User: The target is a phage tail assembly chaperone-like domain-containing protein from Gammaproteobacteria.

Target sequence: MTVYQTEEMIVQSKWGDVRYARAILLKQADEMVNIANDKGEDSALFRQYRQSLRDIPQTYDNPDDIIWPAKPTL

Starting antibody Fv, numbered sequentially along each chain: VH: EVQLVESGGGLVQPGGSLRLSCAASGFNISYYWMSWVRQAPGKGLEWVASIRTYKGRTDYADSVKGRFTISADTSKNTAYLQMNSLRAEDTAVYYCARNDNKLWAFDLWGQGTLVTVSS VL: DIQMTQSPSSLSASVGDRVTITCRASQDVYDELAWYQQKPGKAPKLLIYSADSLASGVPSRFSGSGSGTDFTLTISSLQPEDFATYYCQQNYSTPYTFGQGTKVEIK

Backbone model:
């Protein structure tokens, strides 16, 4: 019982780290989309990147399995 | 059995101080975001402050920044809210809540503790 | 700050009715929205997270929908125990703001 509770709490801490990193990347992705739109350029790759980041909590049960999307080049 | 129990509420004069406690059982607070959410009588819910002791982060609502301090003692599995320079508008039931980091929502709440700021 | 506006502020409905409550965010919060139920004298209880995902132990008559700025909580067949106030909350960015609440009264 205690071992399983400790493991679940460690997974919770990892999800906390994931959410923190994701928030930083989402803010950067929003900036990339806004820059592309302001220049009249295609923002599709940046919007896809943003959506992939948004979907991480729904896509993965185990945070150790997360494959972070590659940041697209401006 | 997981639960949160708030304590330390009471009647205090404007400008006074109180320290609220949130004792957790059945889980380790060091792996979660712990938060305070308040509700003035007959009003809605207002987020106040949050803490994540693992990697040390705090956030505050603007209405309490500089006056309130959220902290935690992981050896006692307890979160705290130090409330200074209290005002009448701080009168509320104060709830302690746990944020599930995968769900990203408050999945566990205490029963609340009443703080009344009145002359 | 992101403002959350609920509609209606209150409603009365009969057992078995379909009840719909809306929540509007002042800016895009994507799917970072939760719904809570609060009964008189009690703490809030999580119903829905991520806009449309049902929390553990919550009856299937509750459902959430929407994304971006417009969100809906639906109770498909209102039960007597559903008398409560319902709150939406955005958790996209601090300060994590709640809607003003919707009081549901059972006739």
């Amino acid at each position: 019982m205690t071992v399983y509770q400790t493991e679940e709490m460690i997974v919770q801490s990892k999800w906390g780290d994931v959410r923190y990193a994701r928030a930083i990347l989402l803010k950067q992705a929003d900036e990339m989309v806004n820059i592309a739109n302001d220049k009249g350029e295609d923002s599709a790759l940046f919007r896809q990147y943003r959506q992939s980041l948004r979907d991480i909590p729904q896509t993965y049960d185990n945070p150790d399995d997360i494959i972070w999307p590659a940041k697209p080049t401006l | 059995e997981v639960q949160l129990v708030e304590s330390g509420g009471g009647l205090v004069q404007p400008g006074g101080s109180l320290r609220l406690s949130c004792a957790a059982s059945g889980f380790n607070i060091s792996y979660y975001w712990m938060s305070w959410v308040r509700q003035a009588p007959g009003k809605g819910l207002e987020w106040v402050a949050s803490i994540r002791t693992y990697k040390g982060r705090t956030d505050y609502a603007d209405s309490v920044k500089g006056r309130f301090t959220i902290s935690a003692d992981t050896s006692k599995n307890t979160a705290y809210l130090q409330m200074n320079s209290l005002r009448a508008e701080d009168t509320a039931v104060y709830y302690c809540a746990r944020n599930d980091n995968k769900l990203w929502a408050f999945d566990l709440w205490g029963q609340g503790t009443l703080v009344t700021v009145s002359s | 700050d992101i403002q959350m506006t609920q509609s209606p502020s209150s409603l009365s409905a009969s057992v078995g009715d379909r009840v719909t409550i809306t929540c509007r965010a002042s800016q895009d919060v994507y799917d970072e929205l939760a719904w809570y139920q609060q009964k008189p004298g009690k703490a809030p209880k999580l119903l829905i997270y991520s806009a449309d995902s049902l929390a553990s132990g919550v009856p299937s008559r509750f459902s959430g929908s929407g994304s971006g700025t417009d969100f809906t909580l639906t109770i498909s067949s209102l039960q007597p125990e559903d008398f409560a106030t319902y709150y939406c909350q955005q958790n996209y960015s601090t300060p994590y703001t709640f809607g003003q609440g919707t009081k549901v009264e059972i006739k």

Expert: All structures and binding outcomes discussed here are computed predictions, not measurements.

User: What happens with VH Y32L, R57Q and D100E?

Expert: This variant is predicted to bind worse than the start. Originally, VH Tyr32 rests against target Gln12 and VH Asp100 hydrogen-bonds to it, while VH Arg57 has no steady partner. The variant cannot be placed reliably, so disruption around target Gln12 is only a possible cause.

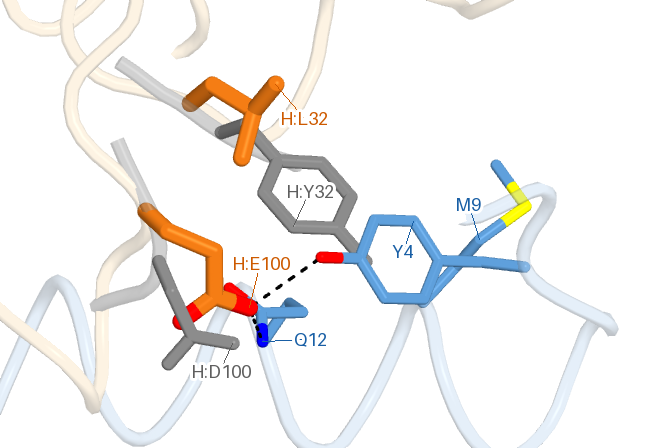
VH Y32L and D100E near target Met9 and Gln12, with old side chains gray, new ones orange and target residues blue. Here and below, any dashes link polar atoms that lie close in one sampled model; the text goes by what most predictions agree on, which may be fewer bonds.

User: And VH K55N, L103D and W104T?

Expert: Predicted binding is reduced relative to the start. There, VH Trp104 lies against target Arg19, VH Leu103 grazes it, and VH Lys55 makes no lasting contact. Losing an aromatic face beside the arginine could be costly, but the new pose is uncertain.

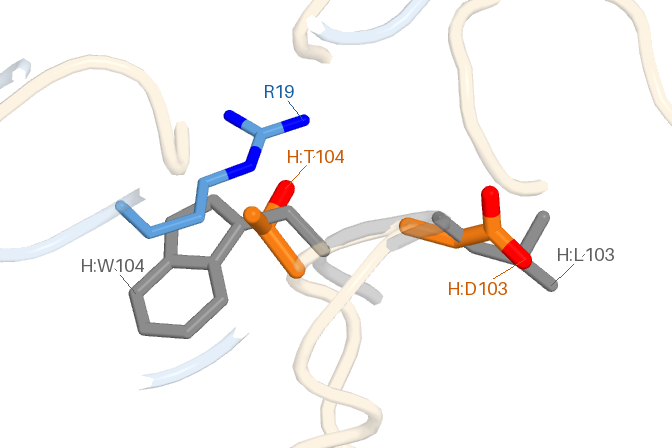
VH W104T and L103D beside target Arg19.

User: What about VH D100I and N101L, in CDR-H3?

Expert: The pair is predicted to destabilize the starting complex. VH Asp100 and Asn101 both hydrogen-bond to target Gln12, and their hydrophobic replacements cannot form side-chain hydrogen bonds. Leucine may also fit poorly against target Trp15 and Gly16, though no dependable pose shows this.

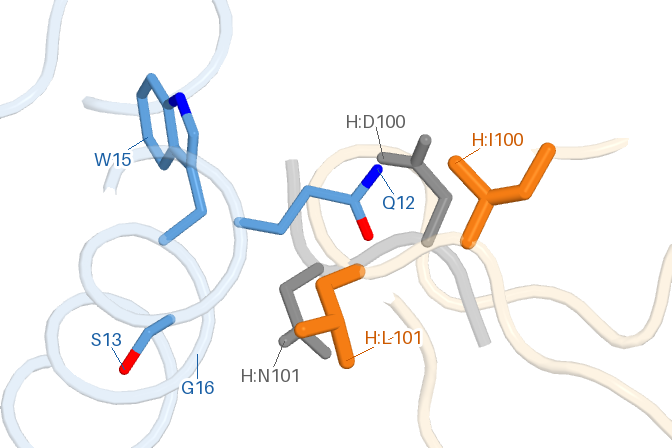
VH N101L and D100I with target Gln12, Trp15 and Gly16.

User: How do VH Y31F and N101K fare?

Expert: They are far inferior to the start by the score. VH Tyr31, which contacts target Met9, loses only a hydroxyl, whereas lysine puts a long, charged chain where VH Asn101 meets target Trp15 and Gly16. Lysine seems the likelier problem, but the changes come together and the pose is unresolved.

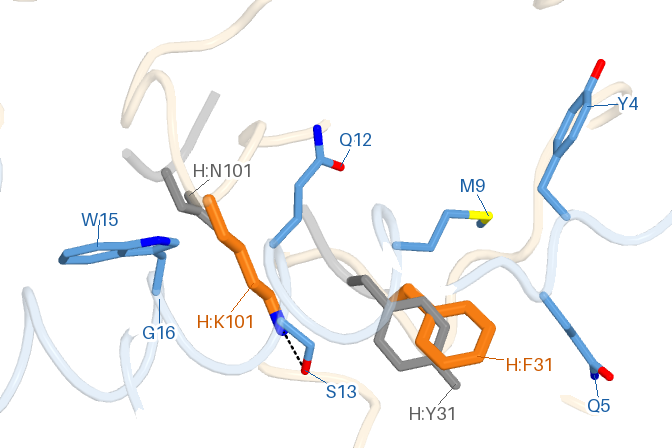
VH N101K and Y31F with target Met9, Gln12, Trp15 and Gly16.

User: What of VH Y31V and K55N with VL Y92N?

Expert: Predicted binding is essentially unchanged, and the start remains the best design so far. VH Val31 keeps the contact with target Met9 and also meets Gln12, suggesting that a smaller hydrophobic group can serve here. VH position 55 stays unengaged, and VL position 92 goes from no steady contact to brushing target Arg54.

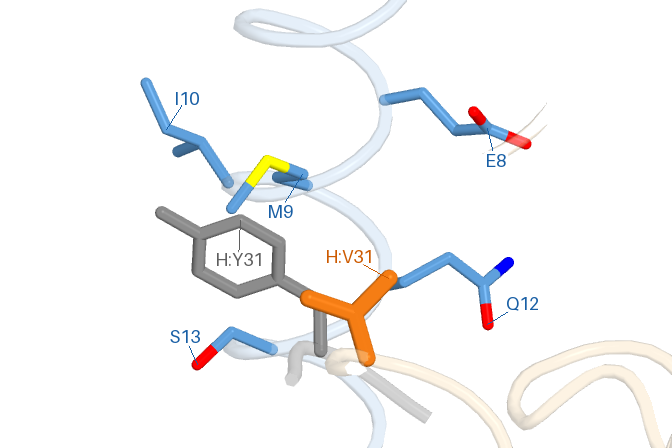
VH Y31V beside target Met9 and Gln12.

User: What does VH N101A do alone?

Expert: It is predicted to stabilize the complex and becomes the best design so far. Alanine gives up asparagine's side-chain hydrogen bond to the target Gln12 backbone and its contact with Gly16. It still touches target Trp15, and its backbone still bonds to target Gln12 and Arg19.

The pose shifts: VH Trp33 and Arg57 reach target Tyr20, and VL Asp28 forms a salt bridge with target Arg54. Meanwhile VH Asn28 leaves target Met9, and VH Lys102 loses its bond to target Pro57. The smaller side chain plausibly lets the antibody settle into a more favorable position.

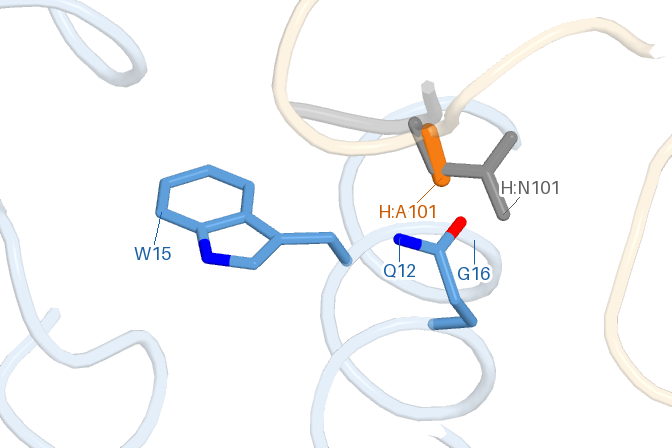
VH N101A with target Gln12, Trp15 and Gly16.

User: Suppose we add VH R52K and Y54F with VL Y92S?

Expert: That variant is predicted to bind far worse. In the best design so far, VH Arg52 pairs with target Asp17 and bonds to the backbone of target Ser13. VL Tyr92 now lies against target Leu26 and Arg54 and hydrogen-bonds to target Asp30 and Arg54, while VH Tyr54 has no steady contact. Lysine and serine may fail to sustain these networks, but no reliable pose emerges.

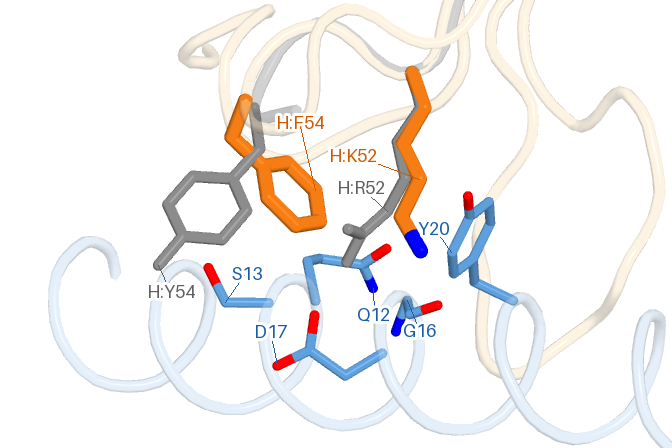
VH R52K and Y54F, laid onto the earlier design's pose, near target Ser13, Asp17 and Tyr20.

User: And VH K102H by itself?

Expert: Predicted binding is greatly reduced, so lysine stays. VH Lys102 leans on target Trp15 and bonds through its backbone to target Arg19. The histidine variant has no trustworthy placement, and the contacts do not explain the drop.

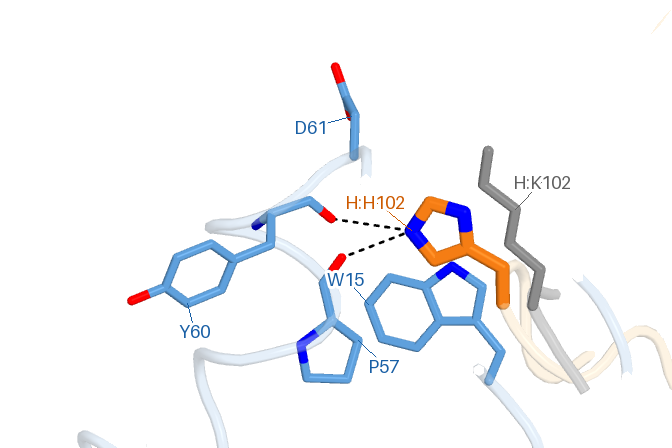
VH K102H with target Trp15, Pro57, Tyr60 and Asp61.

User: How about VH D100S and A101I with VL Y92D?

Expert: These are predicted to destabilize the complex severely. With the pose uncertain, several causes are possible. Serine may fall short of target Gln12, branched isoleucine may crowd the spot alanine fills beside target Trp15, and aspartate removes the ring that covers target Leu26.

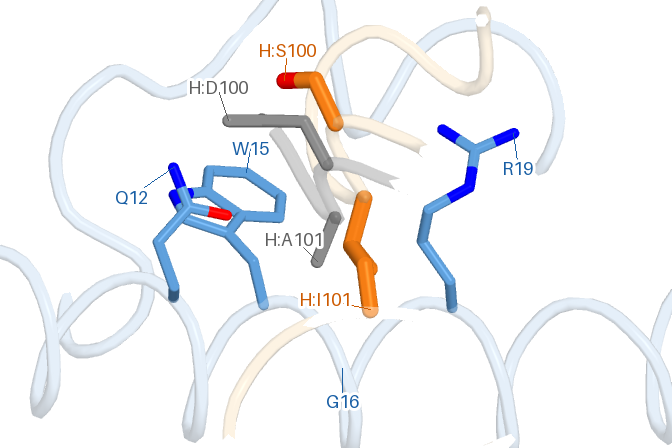
VH A101I and D100S near target Gln12, Trp15 and Arg19.

User: What comes of VH D100E, K102H and L103Y?

Expert: Predicted binding is improved, and all three join VH N101A in the best design so far. VH Glu100 preserves the hydrogen bond to target Gln12. VH His102 keeps lysine's contacts, adds packing against target Pro57 and Asp61, and bonds to the backbones of target Pro57 and Tyr60. VH Tyr103, like the leucine before it, only skims the target.

Elsewhere, VH Tyr31 and Trp33 gain bonds to the target backbone, while VH Arg57 and VL Tyr30 lose bonds to target Tyr20 and Gln58, respectively. Histidine can both pack and hydrogen-bond, but since it fares badly alone, its fit appears to depend on one or both accompanying changes.

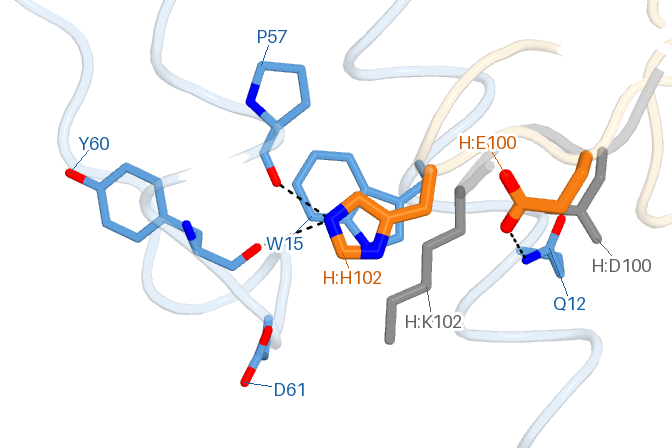
VH K102H and D100E with target Gln12, Trp15, Pro57 and Tyr60.

User: What about VH F27L with VL Y92F?

Expert: The variant is far inferior by the score. VH Phe27 only brushes target Met9, although it may help shape CDR-H1. Phenylalanine at VL position 92 lacks the hydroxyl for bonding to target Asp30 and Arg54. Either loss could matter, and the modelled pose is too doubtful to tell.

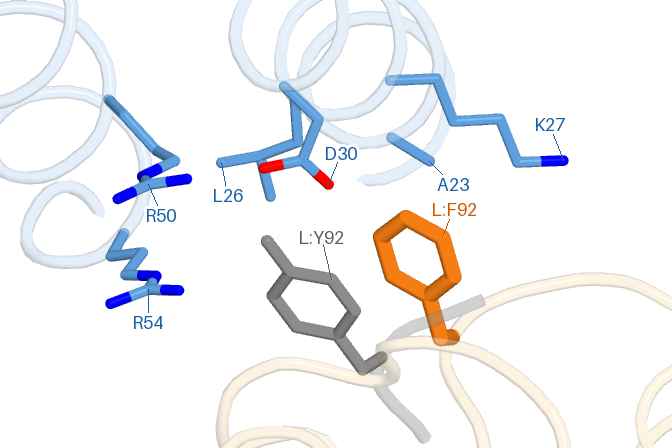
VL Y92F among target Leu26, Asp30 and Arg54.

User: And VH E100D, A101H and H102K?

Expert: This combination is predicted to bind much worse. VH positions 100 and 102 revert to their starting residues, removing the ring that bonds to target Pro57 and Tyr60, while VH position 101 gains bulk beside target Trp15. Crowding would agree with the other large residues tried there, but there is no credible pose to confirm it.

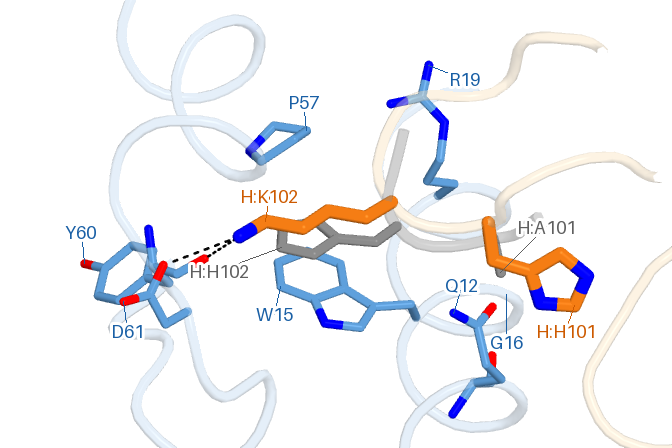
VH H102K and A101H near target Trp15, Gly16, Pro57 and Tyr60.

User: How do VH R52D and Y103F compare?

Expert: Predicted binding is sharply reduced. VH Asp52 still hydrogen-bonds to target Ser13, but arginine's salt bridge to target Asp17 is gone. VH Phe103 makes fuller contact with target Pro57, yet the pose shifts, and VH Tyr31 and Tyr32 lose contacts with target Ile10, Ser13 and Gln12. Reversing a charge near an acidic residue is the likelier cause, though it is not isolated.

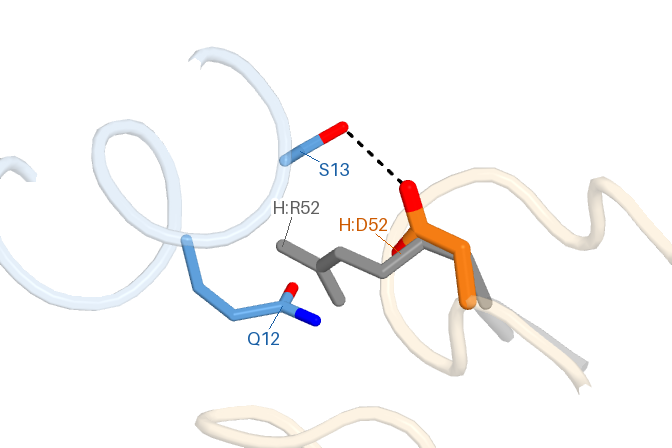
VH R52D near target Gln12 and Ser13, with the old binder laid onto the new pose.

User: What happens with VH R52T plus VL D31N and Y92T?

Expert: They are predicted to destabilize the complex greatly. VH Thr52 loses arginine's hold on target Ser13 and Asp17. VL Thr92 trades tyrosine's contacts for a backbone hydrogen bond to target Arg22. Because VL Asn31 retains the bond to target Gln58, the two shortened side chains are the more probable culprits.

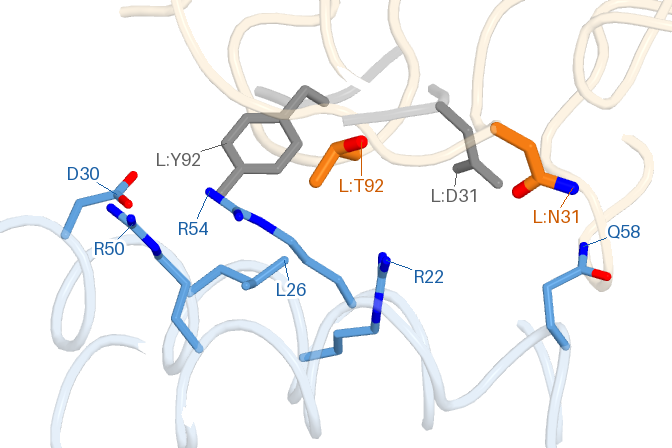
VL Y92T and D31N with target Arg22, Leu26, Asp30 and Gln58.

User: And VL Y92D alone?

Expert: It is inferior by the score and is not kept. Aspartate forms a salt bridge with target Arg54 but gives up tyrosine's contact with target Leu26 and its bond to target Asp30. VH Tyr31 and Trp33 lose contacts too. A charge pair apparently cannot replace a ring and hydroxyl on this partly hydrophobic, partly charged patch.

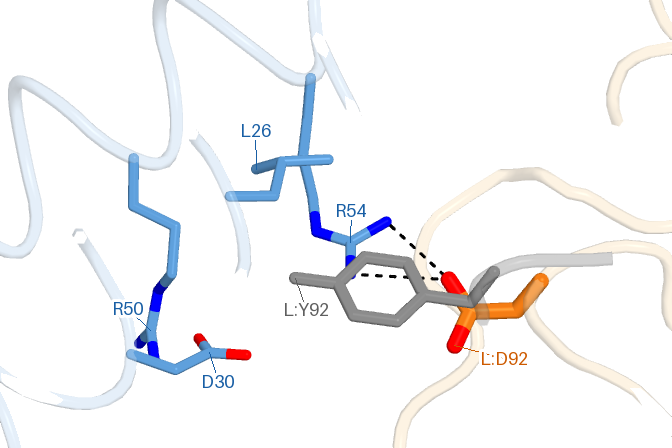
VL Y92D beside target Leu26, Asp30 and Arg54.

User: What do VH R57T and N99L do?

Expert: The variant is predicted to bind better and becomes the best design so far. VH Thr57, in CDR-H2, stays against target Tyr20 but drops arginine's salt bridge to target Asp17. VH Leu99 only grazes target Gln12, as asparagine does.

Nearby, VH Tyr54 engages target Ser13 and VH Tyr32 reaches target Met9, while hydrogen bonds from VH Arg52 to target Ser13 and from VH Ala101 to target Arg19 disappear. The direct contacts do not explain the gain, which may come from neighboring loops adjusting to either change.

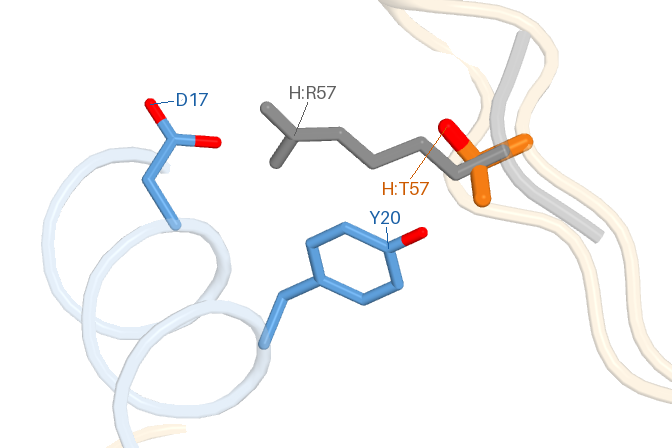
VH R57T with target Asp17 and Tyr20.

User: How about VL Y30W and S93E?

Expert: Predicted binding is much reduced. VL Tyr30, in CDR-L1, hydrogen-bonds to target Gln51 and Asp55. Tryptophan lies against target Arg50, Gln51 and Arg54 but makes neither bond, and VL position 93 has no steady contact before or after. VH Tyr31, Tyr32 and Trp33 also lose contacts, although VH Arg52 gains some. The extra packing may be a poor exchange for the hydroxyl.

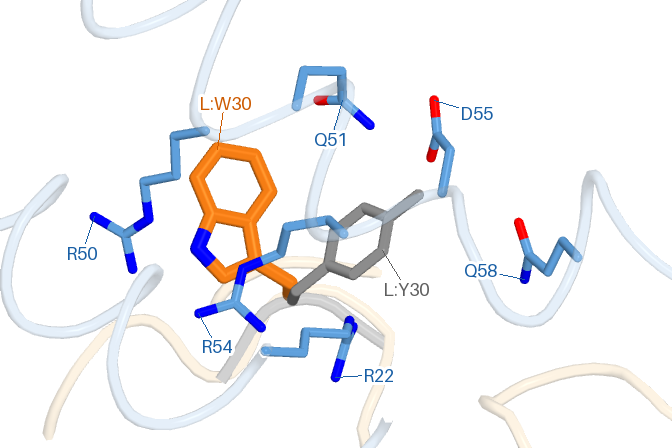
VL Y30W among target Arg50, Gln51, Arg54 and Asp55.

User: And VH Y32L and H102F with VL Y92D?

Expert: By the score, this variant is far inferior. It removes the VH Tyr32 ring from target Met9 and Gln12, and the VL Tyr92 side chain from target Leu26 and Asp30. Phenylalanine also lacks the ring nitrogens that let VH His102 bond to the target backbone. All three could contribute, but the new arrangement is uncertain.

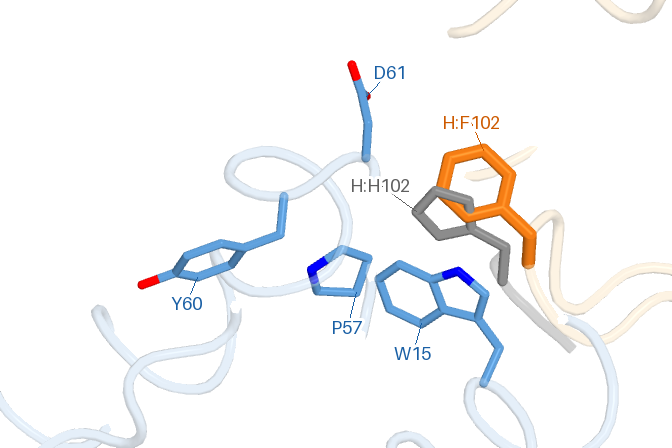
VH H102F near target Trp15, Pro57 and Tyr60.

User: Which design is best overall, and what does this target want from a binder?

Expert: The best carries VH R57T, N99L, D100E, N101A, K102H and L103Y, with VL unchanged. It is predicted to bind far better than the start, and its interface is modelled with confidence.

Final sequence: VH: EVQLVESGGGLVQPGGSLRLSCAASGFNISYYWMSWVRQAPGKGLEWVASIRTYKGTTDYADSVKGRFTISADTSKNTAYLQMNSLRAEDTAVYYCARLEAHYWAFDLWGQGTLVTVSS VL: DIQMTQSPSSLSASVGDRVTITCRASQDVYDELAWYQQKPGKAPKLLIYSADSLASGVPSRFSGSGSGTDFTLTISSLQPEDFATYYCQQNYSTPYTFGQGTKVEIK

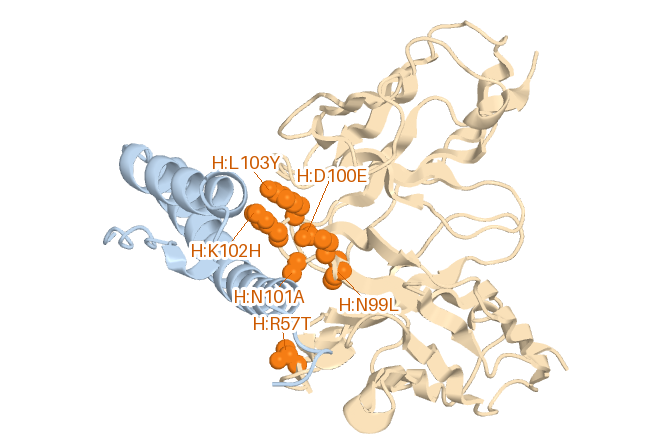
The whole final complex, with the target pale blue, the binder pale orange and side chains that differ from the start as orange spheres.

In CDR-H3, the predictions favor a small residue at VH position 101 beside target Trp15, where alanine is the only improvement traced to a single change. Around it, they favor an acidic VH position 100 bonding to target Gln12, and VH Trp104 against target Arg19. VH His102 reaches the backbone of target Pro57 and Tyr60, but is favored only in the company of VH Glu100 and Tyr103.

Elsewhere, the favored design matches charges, setting VH Arg52 and Lys55 against target Asp17, VL Glu32 against target Arg19 and Arg22, and VL Asp28 against target Arg54. Aromatic VH residues 31, 32, 33 and 54 cover the target's helical surface from Met9 to Tyr20. Tyrosines at VL positions 30 and 92 combine packing with hydrogen bonds, the former to target Gln51 and Asp55 and the latter to target Asp30.

The predictions argue against bulk at VH position 101, replacing VH Arg52, and giving up either of those VL tyrosines once it is engaged. Apart from VL Y92D, these cautions are inferred from variants with several changes at once.